The target is a DUF1491 domain-containing protein from Alphaproteobacteria.

Target sequence: MLHELKTEIWVGALIARAQIAGASAYVVKKGDLDVGSVIVKTASLNCPAELLVPSRNMSGDVIFVRFEPNQRLDGSVERSREFAIDQYIQKRIAQDRDLWVVEIEDKHGRNFLIEPVE

Starting antibody Fv, numbered sequentially along each chain: VH: QVQLQESGAELVRPGASVKLSCKASGYLSDKDTINWVKQRPGQGLEWIGNIRPEYLNTNYNQKFKDKATLTVDKSSNTAYIQLSSPTSEDSAVYYCTRARGNTSYWGQGTTLTVSA VL: DIQLTQSPALMSASPGEKVTMTCSASSSFNNVYWYQQKPRSSPKPWIYLTSRLSSGVPARFSGSGSGTSYSLTISSMEAEDAATYYCQQVEYYPRTFGGGTKLELK

Computed backbone of the complex, before any changes:
């Protein structure tokens, strides 16, 4: 799917699906218009934050994978899930200038991806 | 429950074109790509190519581009691989495979023997 | 084409031993996939996305790696683990498999 469409068009379609359903969707960081990779953050008042990262299943079809942040349990200090997600996003932005970051805010925590989410 | 049923063993003469089938049962989308894999006796796995039923688009390993033709009959949920001008080098087990989510499904394999 | 080289091609382990096999790539990719195959059987999905175990795979198996170097580890060998293991990449065309590591029970 992503490899068949220019990234800008794919991102526009995602945002349109979200907006039609009444969610807010933003491009937080614009990447390469044609071939940039896209990561999708979802957040809302009522749902835990998630980050969806593109990958492939065993047949090579595009999927998205839920990012699972490591939680440190050294003593009493723990980091929140959203903080860990935001730290990962900043590292990815620094590593990949072609990366797109899209944020979706939906009261039901929907991501509006048409690809499978694992 | 998804299952992939491949056609039965084939014994063919050199040059006699052969068509192997892979029928899916259970729920699979036309977006679930079908891959074909070759395994010669006692050897490893070799990717032949794939076909996505949605638009029937194909990708071939260049090694098999002039050997294999991949097709799908959407109405019967059946994928096919046709092997042109078989030689003894084509004697192998042929697998079809598809994935949905975290699960990969493989057919049982079709043994093709090309005899003199 | 991305060539995947598995090492060793053949190895033996006694029950309880730790087993590690490797899959090296001629160029970088993000995730490796592993299959287990026993004689006269189709390959079984074993590890996907480098480190995630397929359904029914015992917890003694683990996967790791990145870039051009990946590994599959069995923390404690069991008799049923004797099989041939293949790695695969599915990010670039043509899709490619490693040559396999045959693991035998000593």
């Amino acid at each position: 799917m992503l490899h068949e469409l220019k990234t800008e068009i794919w991102v526009g379609a995602l945002i349109a699906r979200a907006q039609i359903a009444g969610a807010s969707a933003y491009v937080v960081k614009k990447g390469d218009l044609d071939v940039g990779s896209v990561i999708v953050k979802t957040a809302s008042l009522n749902c835990p934050a998630e980050l969806l990262v593109p990958s492939r299943n065993m047949s090579g079809d595009v999927i998205f994978v839920r990012f699972e942040p490591n939680q440190r349990l050294d003593g009493s200090v723990e980091r929140s899930r959203e903080f860990a997600i935001d730290q990962y996003i900043q590292k990815r932005i620094a590593q990949d200038r072609d990366l797109w970051v899209v944020e979706i805010e939906d009261k039901h925590g929907r991501n509006f991806l048409i690809e499978p989410v694992e | 429950q998804v299952q992939l049923q491949e056609s039965g063993a084939e014994l063919v003469r050199p040059g006699a074109s052969v068509k192997l089938s892979c029928k899916a049962s259970g729920y699979l989308s036309d977006k679930d790509t079908i891959n074909w894999v070759k395994q010669r006796p006692g050897q490893g796995l070799e990717w032949i190519g794939n076909i996505r039923p949605e638009y029937l688009n194909t990708n071939y390993n260049q090694k098999f581009k002039d050997k294999a033709t991949l097709t799908v009959d959407k109405s019967s949920n059946t994928a096919y691989i046709q092997l042109s001008s078989p030689t003894s080098e084509d004697s192998a087990v042929y697998y079809c495979t598809r994935a949905r989510g975290n699960t990969s499904y493989w057919g049982q394999g079709t043994t093709l023997t090309v005899s003199a | 084409d991305i060539q995947l080289t598995q090492s060793p091609a053949l190895m033996s382990a006694s029950p309880g031993e730790k087993v590690t096999m490797t899959c090296s790539a001629s160029s970088s990719f993000n995730n490796v996939y592993w299959y287990q195959q026993k004689p006269r059987s189709s390959p079984k999905p074993w590890i996907y996305l480098t480190s995630r175990l397929s359904s029914g795979v015992p917890a003694r198996f683990s996967g790791s790696g990145s870039g051009t170097s990946y590994s599959l580890t069995i923390s404690s060998m069991e008799a049923e683990d004797a099989a041939t293991y293949y790695c695969q990449q599915v990010e670039y065309y043509p899709r490619t498999f490693g040559g396999g590591t045959k693991l035998e029970l000593k």

All structures and binding outcomes here are computer predictions, not measurements.

The first design changes heavy Asp32 to Gln, heavy Ala99 to Gln and light Leu49 to His. Asp32 sits near the target's similarly charged Asp61, Ala99 rests against target Asn57 and Ser59, and Leu49 meets target Val65. Computed binding drops sharply. No reliable binding arrangement emerges, so contacts cannot explain the loss.

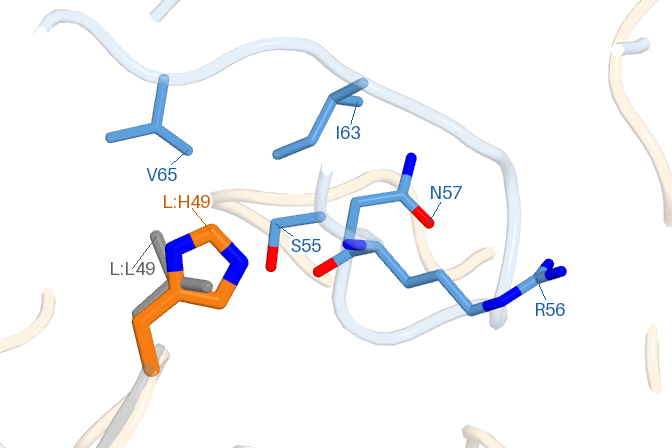
Light Leu49 to His, overlaid on the earlier pose near target Val65, with the old side chain gray, the new orange and target residues blue. The close-ups each come from a single predicted structure, whose polar contacts are dashed; the discussion ignores those that don't recur across predictions.

Next come heavy Thr33 to Val, heavy Ala99 to Asn and light Arg52 to Ser. Thr33 hydrogen bonds to target Asp61, Ala99 to Ser59 through its backbone, and Arg52 grazes target Arg66. This is a much poorer predicted binder, with no dependable placement. Losing the threonine hydroxyl or crowding position 99 could contribute.

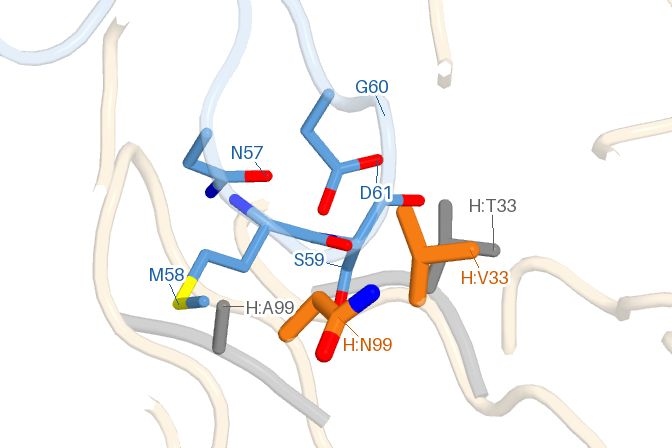
Heavy Ala99 to Asn and Thr33 to Val, overlaid on the earlier pose beside target Asn57 through Asp61.

Another design combines heavy Arg52 to Tyr, heavy Arg98 to His and light Leu49 to Glu. The arginines only brush the target, while Leu49 lies against its Val65. Predicted affinity decreases steeply, and the complex is uncertain. A charge beside hydrophobic Val65 may be costly.

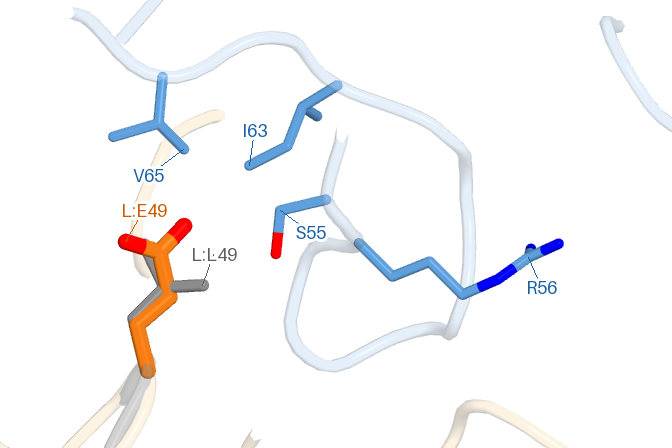
Light Leu49 to Glu, overlaid on the earlier pose near target Ile63 and Val65.

In the heavy chain alone, the next substitutions are Arg52 to Lys, Leu56 to Gly and Arg100 to His. Arg52 skims target Met1 and Asp61, and the others make no lasting contact. Computed binding goes up, and all three are carried forward. Heavy Asn57 gains a hydrogen bond to target Glu4, while light Leu49 eases off Val65. The new residues hardly engage the target, suggesting an indirect effect through loop shape.

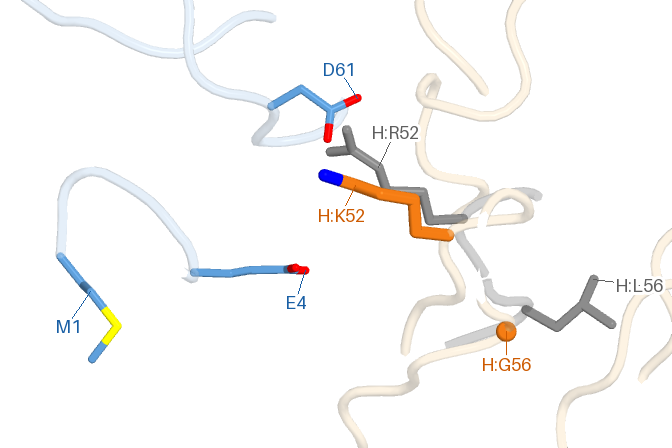
Heavy Arg52 to Lys and Leu56 to Gly, with target Met1, Glu4 and Asp61.

Onto this go heavy Thr97 to Tyr, heavy Ser104 to Ile and light Glu91 to Tyr. Ser104 contacts target Met58, while Thr97 and Glu91 graze target Ser59 and Arg56, respectively. The combination is predicted to weaken binding. Both new heavy residues meet Met58 and Tyr91 meets target Ser55, but the antibody shifts and heavy Thr33 loses its bonds to Asp61. The added bulk may force that move.

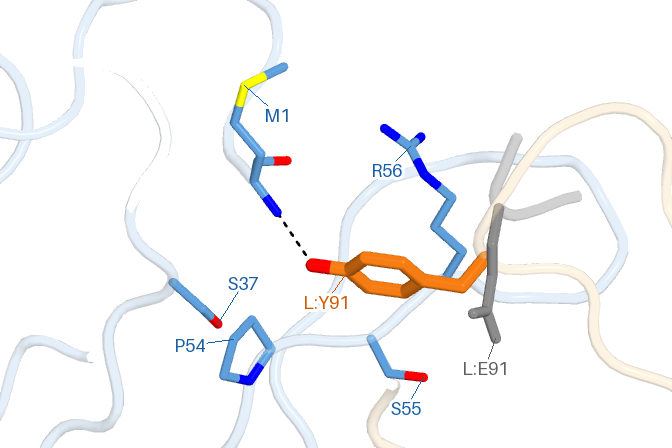
Light Glu91 to Tyr, with target Pro54, Ser55 and Arg56.

The next design takes heavy Thr33 to Asn, heavy Ala99 to Asn and light Leu49 to Gln. Thr33 bonds to target Ser59 and Asp61, Ala99 sits against Ser59, and Leu49 brushes Val65. Predicted affinity decreases. Both asparagines bond to the target's backbone and Gln49 to its Glu118, but the pose moves and heavy Asn35 and Asn57 lose hydrogen bonds. The new bonds apparently do not repay those losses.

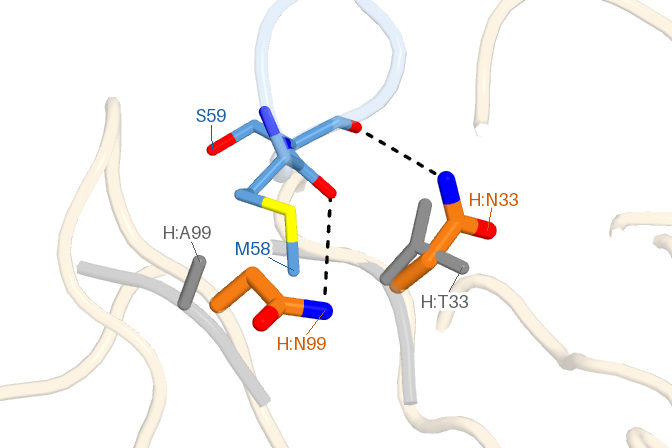
Heavy Ala99 to Asn and Thr33 to Asn near target Met58 and Ser59, with the old binder overlaid on the new pose.

Heavy Lys52 to Arg, Gly101 to Ser and Ser104 to Ala follow. Lys52 lightly touches target Glu4, Gly101 grazes target Asn57 and Glu118, and Ser104 contacts Met58. Computed binding stays about level, so none is kept. Arg52 forms a salt bridge with Glu4 and Ser101 bonds to Glu118, gains perhaps offset by the cost of stripping water from polar groups.

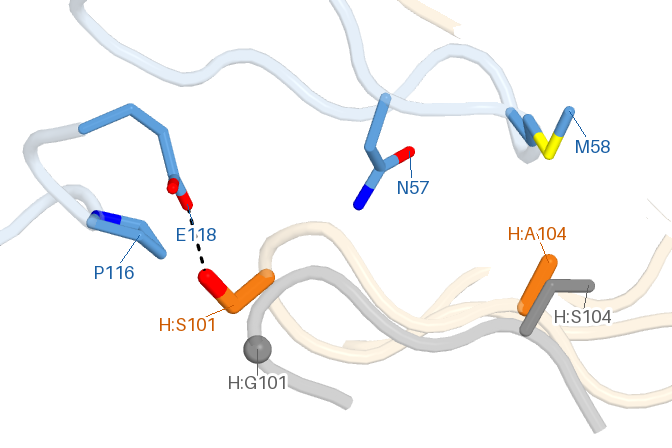
Heavy Gly101 to Ser and Ser104 to Ala, with target Asn57, Met58 and Glu118.

Now heavy Asn57 to Ala joins heavy Ala99 to Ser and light Leu49 to Asn. The original residues respectively bond to target Glu4, lean on Ser59 and graze Val65. Predicted affinity is essentially unchanged, and the best design so far stands. The Glu4 bond disappears, but in a shifted pose Ser99 meets target Met58, and heavy Thr33 and Lys52 bond to the Ser59 backbone, possibly compensating.

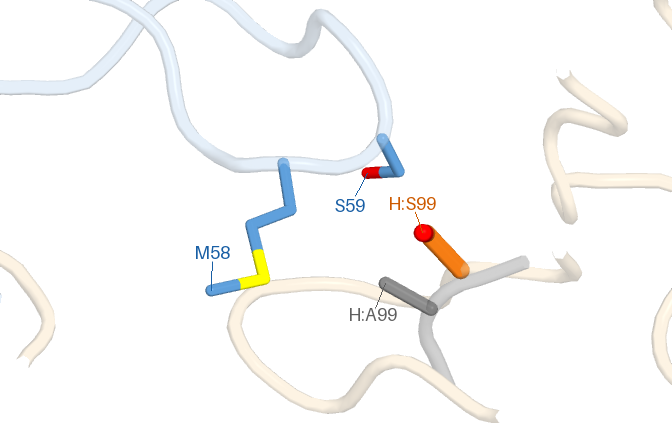
Heavy Ala99 to Ser near target Met58 and Ser59, with the old binder overlaid on the new pose.

The next pair is heavy Arg98 to Gly and light Asn31 to Phe. Arg98 scarcely reaches target Ser59, and Asn31, in CDR-L1, hydrogen bonds to target Ser55. The pair is predicted to strengthen binding and is kept. Phe31 spreads across target Val53, Ser55 and Val65. The antibody resettles, with heavy Thr33 leaving Asp61 and heavy Gly101 pairing its backbone with that of Met58. Covering the valines with a ring plausibly helps, though glycine may also free CDR-H3 to adjust.

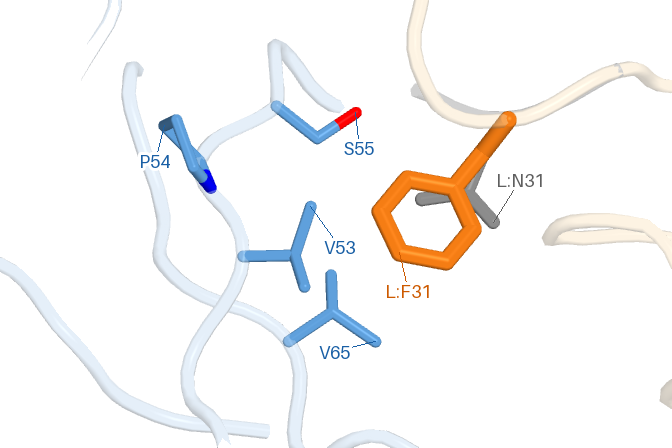
Light Asn31 to Phe near target Val53, Ser55 and Val65, with the old binder overlaid on the new pose.

From there, a design changes heavy Thr33 to His and light Asn30 to Asp. Thr33 nestles against target Ser59, while Asn30 touches target Val53 and bonds to Pro54 and Arg92. Computed binding falls a long way. Yet His33 still bonds to Ser59, and Asp30 gains a salt bridge with Arg92. Light Arg95 loses a bond to target Asn57, but the contacts do not explain so large a drop.

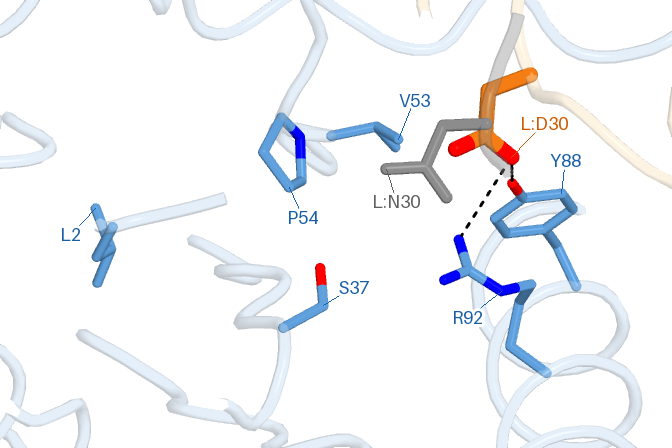
Light Asn30 to Asp, with target Val53, Tyr88 and Arg92.

Heavy Asn102 to Asp arrives with light Phe31 to Gln and light Tyr33 to Lys. Asn102 bonds to target Glu118, Phe31 covers the target valines, and Tyr33 flanks Met58. The result is a far poorer predicted binder with no trustworthy pose. Replacing rings with polar chains probably sacrifices hydrophobic packing.

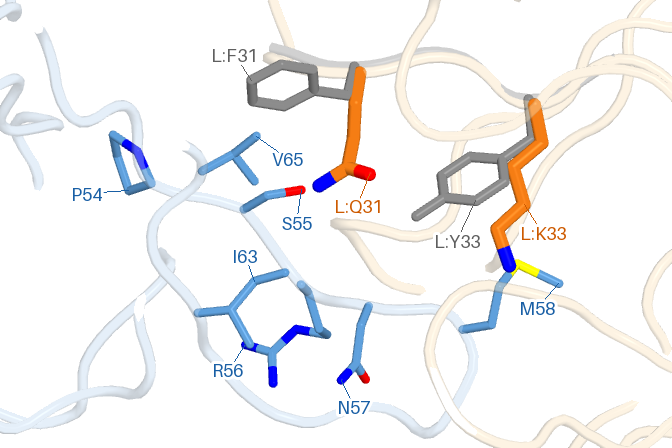
Light Phe31 to Gln and Tyr33 to Lys, overlaid on the earlier pose near target Ser55, Met58 and Val65.

Next are heavy Thr33 to Ala, light Ser28 to Asp and light Arg52 to Thr. Thr33 bonds to target Ser59, Ser28 has no stable partner, and Arg52 skims target Arg66. Predicted affinity hardly moves, and the substitutions are dropped. Ala33 still touches Ser59 and bonds to it through the backbone, suggesting the threonine hydroxyl is dispensable here.

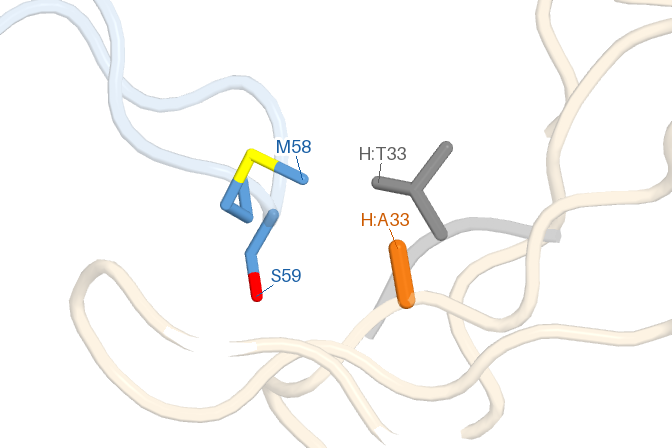
Heavy Thr33 to Ala, with target Met58 and Ser59.

Another design pairs heavy Gly101 to Ser with light Phe31 to Asn. Gly101 bonds to the backbone of target Met58 and Ser59, and Phe31 lies over Val53 and Val65. Computed binding goes down sharply. The pose shifts, with Ser101 bonding to target Asn57 and Glu118, and Asn31 to Ser55. Since Ser101 was tolerated earlier, losing the ring is the likelier cause, though neither substitution is isolated.

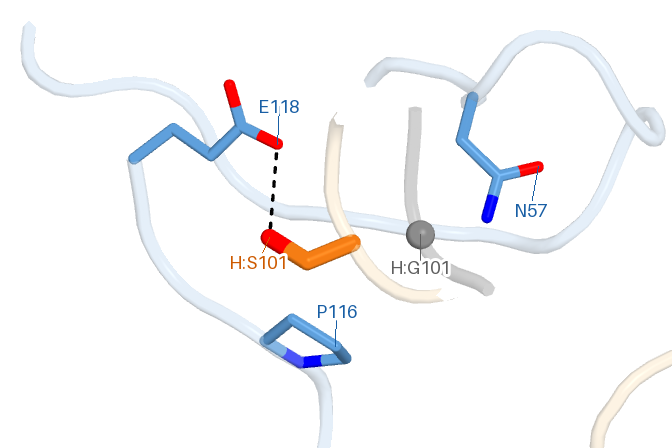
Heavy Gly101 to Ser near target Asn57 and Glu118, with the old binder overlaid on the new pose.

The light chain then receives Phe31 to Trp, Arg52 to Leu and Tyr92 to Gly. Phe31 occupies the target's valine patch, while Arg52 and Tyr92 brush target Arg66 and Met1, respectively. This is predicted to weaken binding greatly, leaving the placement uncertain. Tryptophan may be too large, or glycine may loosen CDR-L3.

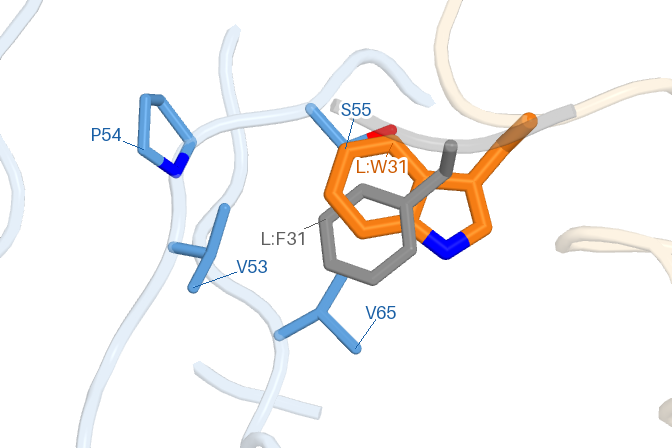
Light Phe31 to Trp, with target Val53, Ser55 and Val65.

Heavy Gly101 to Asp, heavy Asn102 to Ser and light Val90 to Thr come next. Gly101 pairs with the backbone of target Met58 and Ser59, Asn102 bonds to Glu118, and Val90 touches Met58. Predicted affinity increases, making this the best design so far. Those contacts survive, Thr90 adds a bond to the backbone of target Arg56, and light Arg95 closes against Met58. Threonine offers a hydroxyl in valine's shape, which may help outweigh placing Asp101 near the target's acidic Asp61 and Glu118.

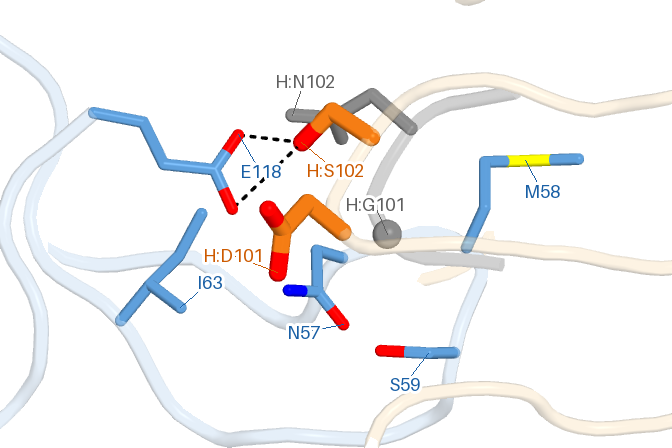
Heavy Gly101 to Asp and Asn102 to Ser, with target Met58, Ser59 and Glu118.

On that background come heavy Thr33 to Ala, light Leu49 to Ile and light Glu91 to Lys. Thr33 bonds to target Ser59, Leu49 contacts Val65, and Glu91 bonds to Ser55. Computed binding plunges, and no convincing complex forms. With Ala33 tolerated before, suspicion falls on the charge reversal near target Arg56 or on isoleucine's different branching.

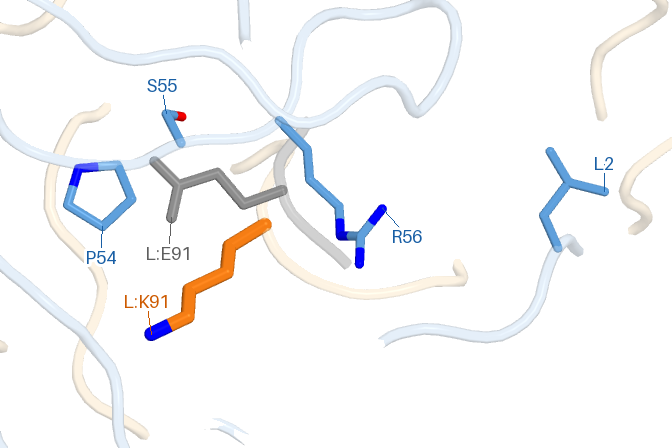
Light Glu91 to Lys, with target Ser55 and Arg56.

A further design changes heavy Asp101 to Ser, heavy Ser102 to Ala and light Tyr92 to Phe. Asp101 holds the backbone of target Met58 and Ser59, Ser102 bonds to Glu118, and Tyr92 grazes Met1. It is a poorer predicted binder. None of the replacements keeps a steady contact, so the lost CDR-H3 hydrogen bonds are a likely reason.

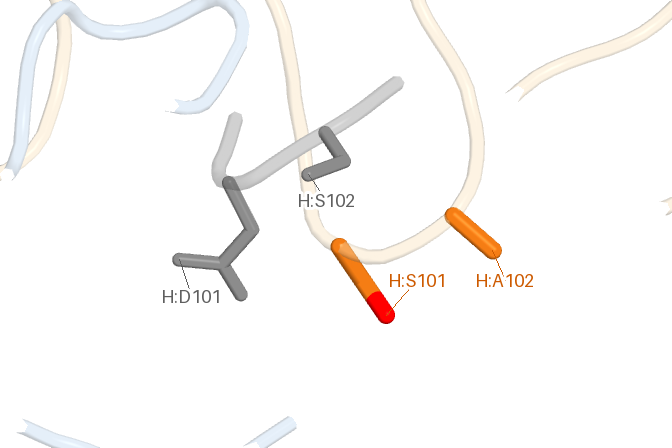
Heavy Asp101 to Ser and Ser102 to Ala, with the old binder overlaid on the new pose.

The best design overall carries heavy Lys52, Gly56, Gly98, His100, Asp101 and Ser102, with light Phe31 and Thr90. It is a far better predicted binder than the start, and its interface is modelled with confidence.

Its sequence: VH: QVQLQESGAELVRPGASVKLSCKASGYLSDKDTINWVKQRPGQGLEWIGNIKPEYGNTNYNQKFKDKATLTVDKSSNTAYIQLSSPTSEDSAVYYCTGAHDSTSYWGQGTTLTVSA VL: DIQLTQSPALMSASPGEKVTMTCSASSSFNFVYWYQQKPRSSPKPWIYLTSRLSSGVPARFSGSGSGTSYSLTISSMEAEDAATYYCQQTEYYPRTFGGGTKLELK

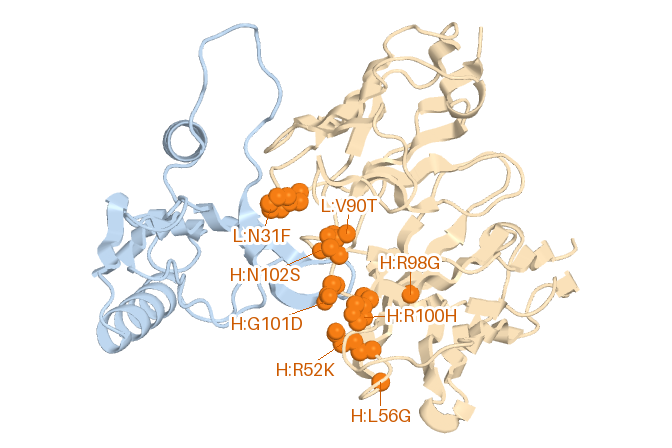
The final complex, with the target pale blue, the binder pale orange and side chains that differ from the start as orange spheres.

The predictions favor a binder that surrounds target Met58 and hydrogen bonds to the backbone around it. Small heavy Ala99, aromatic light Tyr33, and light Thr90 and Arg95 enclose the methionine. Heavy Thr33, Lys52 and the backbone of heavy residue 101 hold target Ser59, while Lys52 also pairs with target Asp61. Nearby, target Val53 and Val65 suit hydrophobic cover from light Phe31, helped by light Leu49. Polar partners complete the site: heavy Ser102 for target Glu118, and light Asn30, Arg52 and Glu91 for target Arg92, Glu68 and Ser55, respectively.

The predictions disfavor Asn or Gln at heavy 99, polar residues or Trp in place of light Phe31, and Tyr or Lys at light 91, though each was tried alongside other substitutions. Extra hydrogen bonds and salt bridges do not reliably raise computed binding, so the safer additions appear to be those that preserve the existing packing and backbone bonds.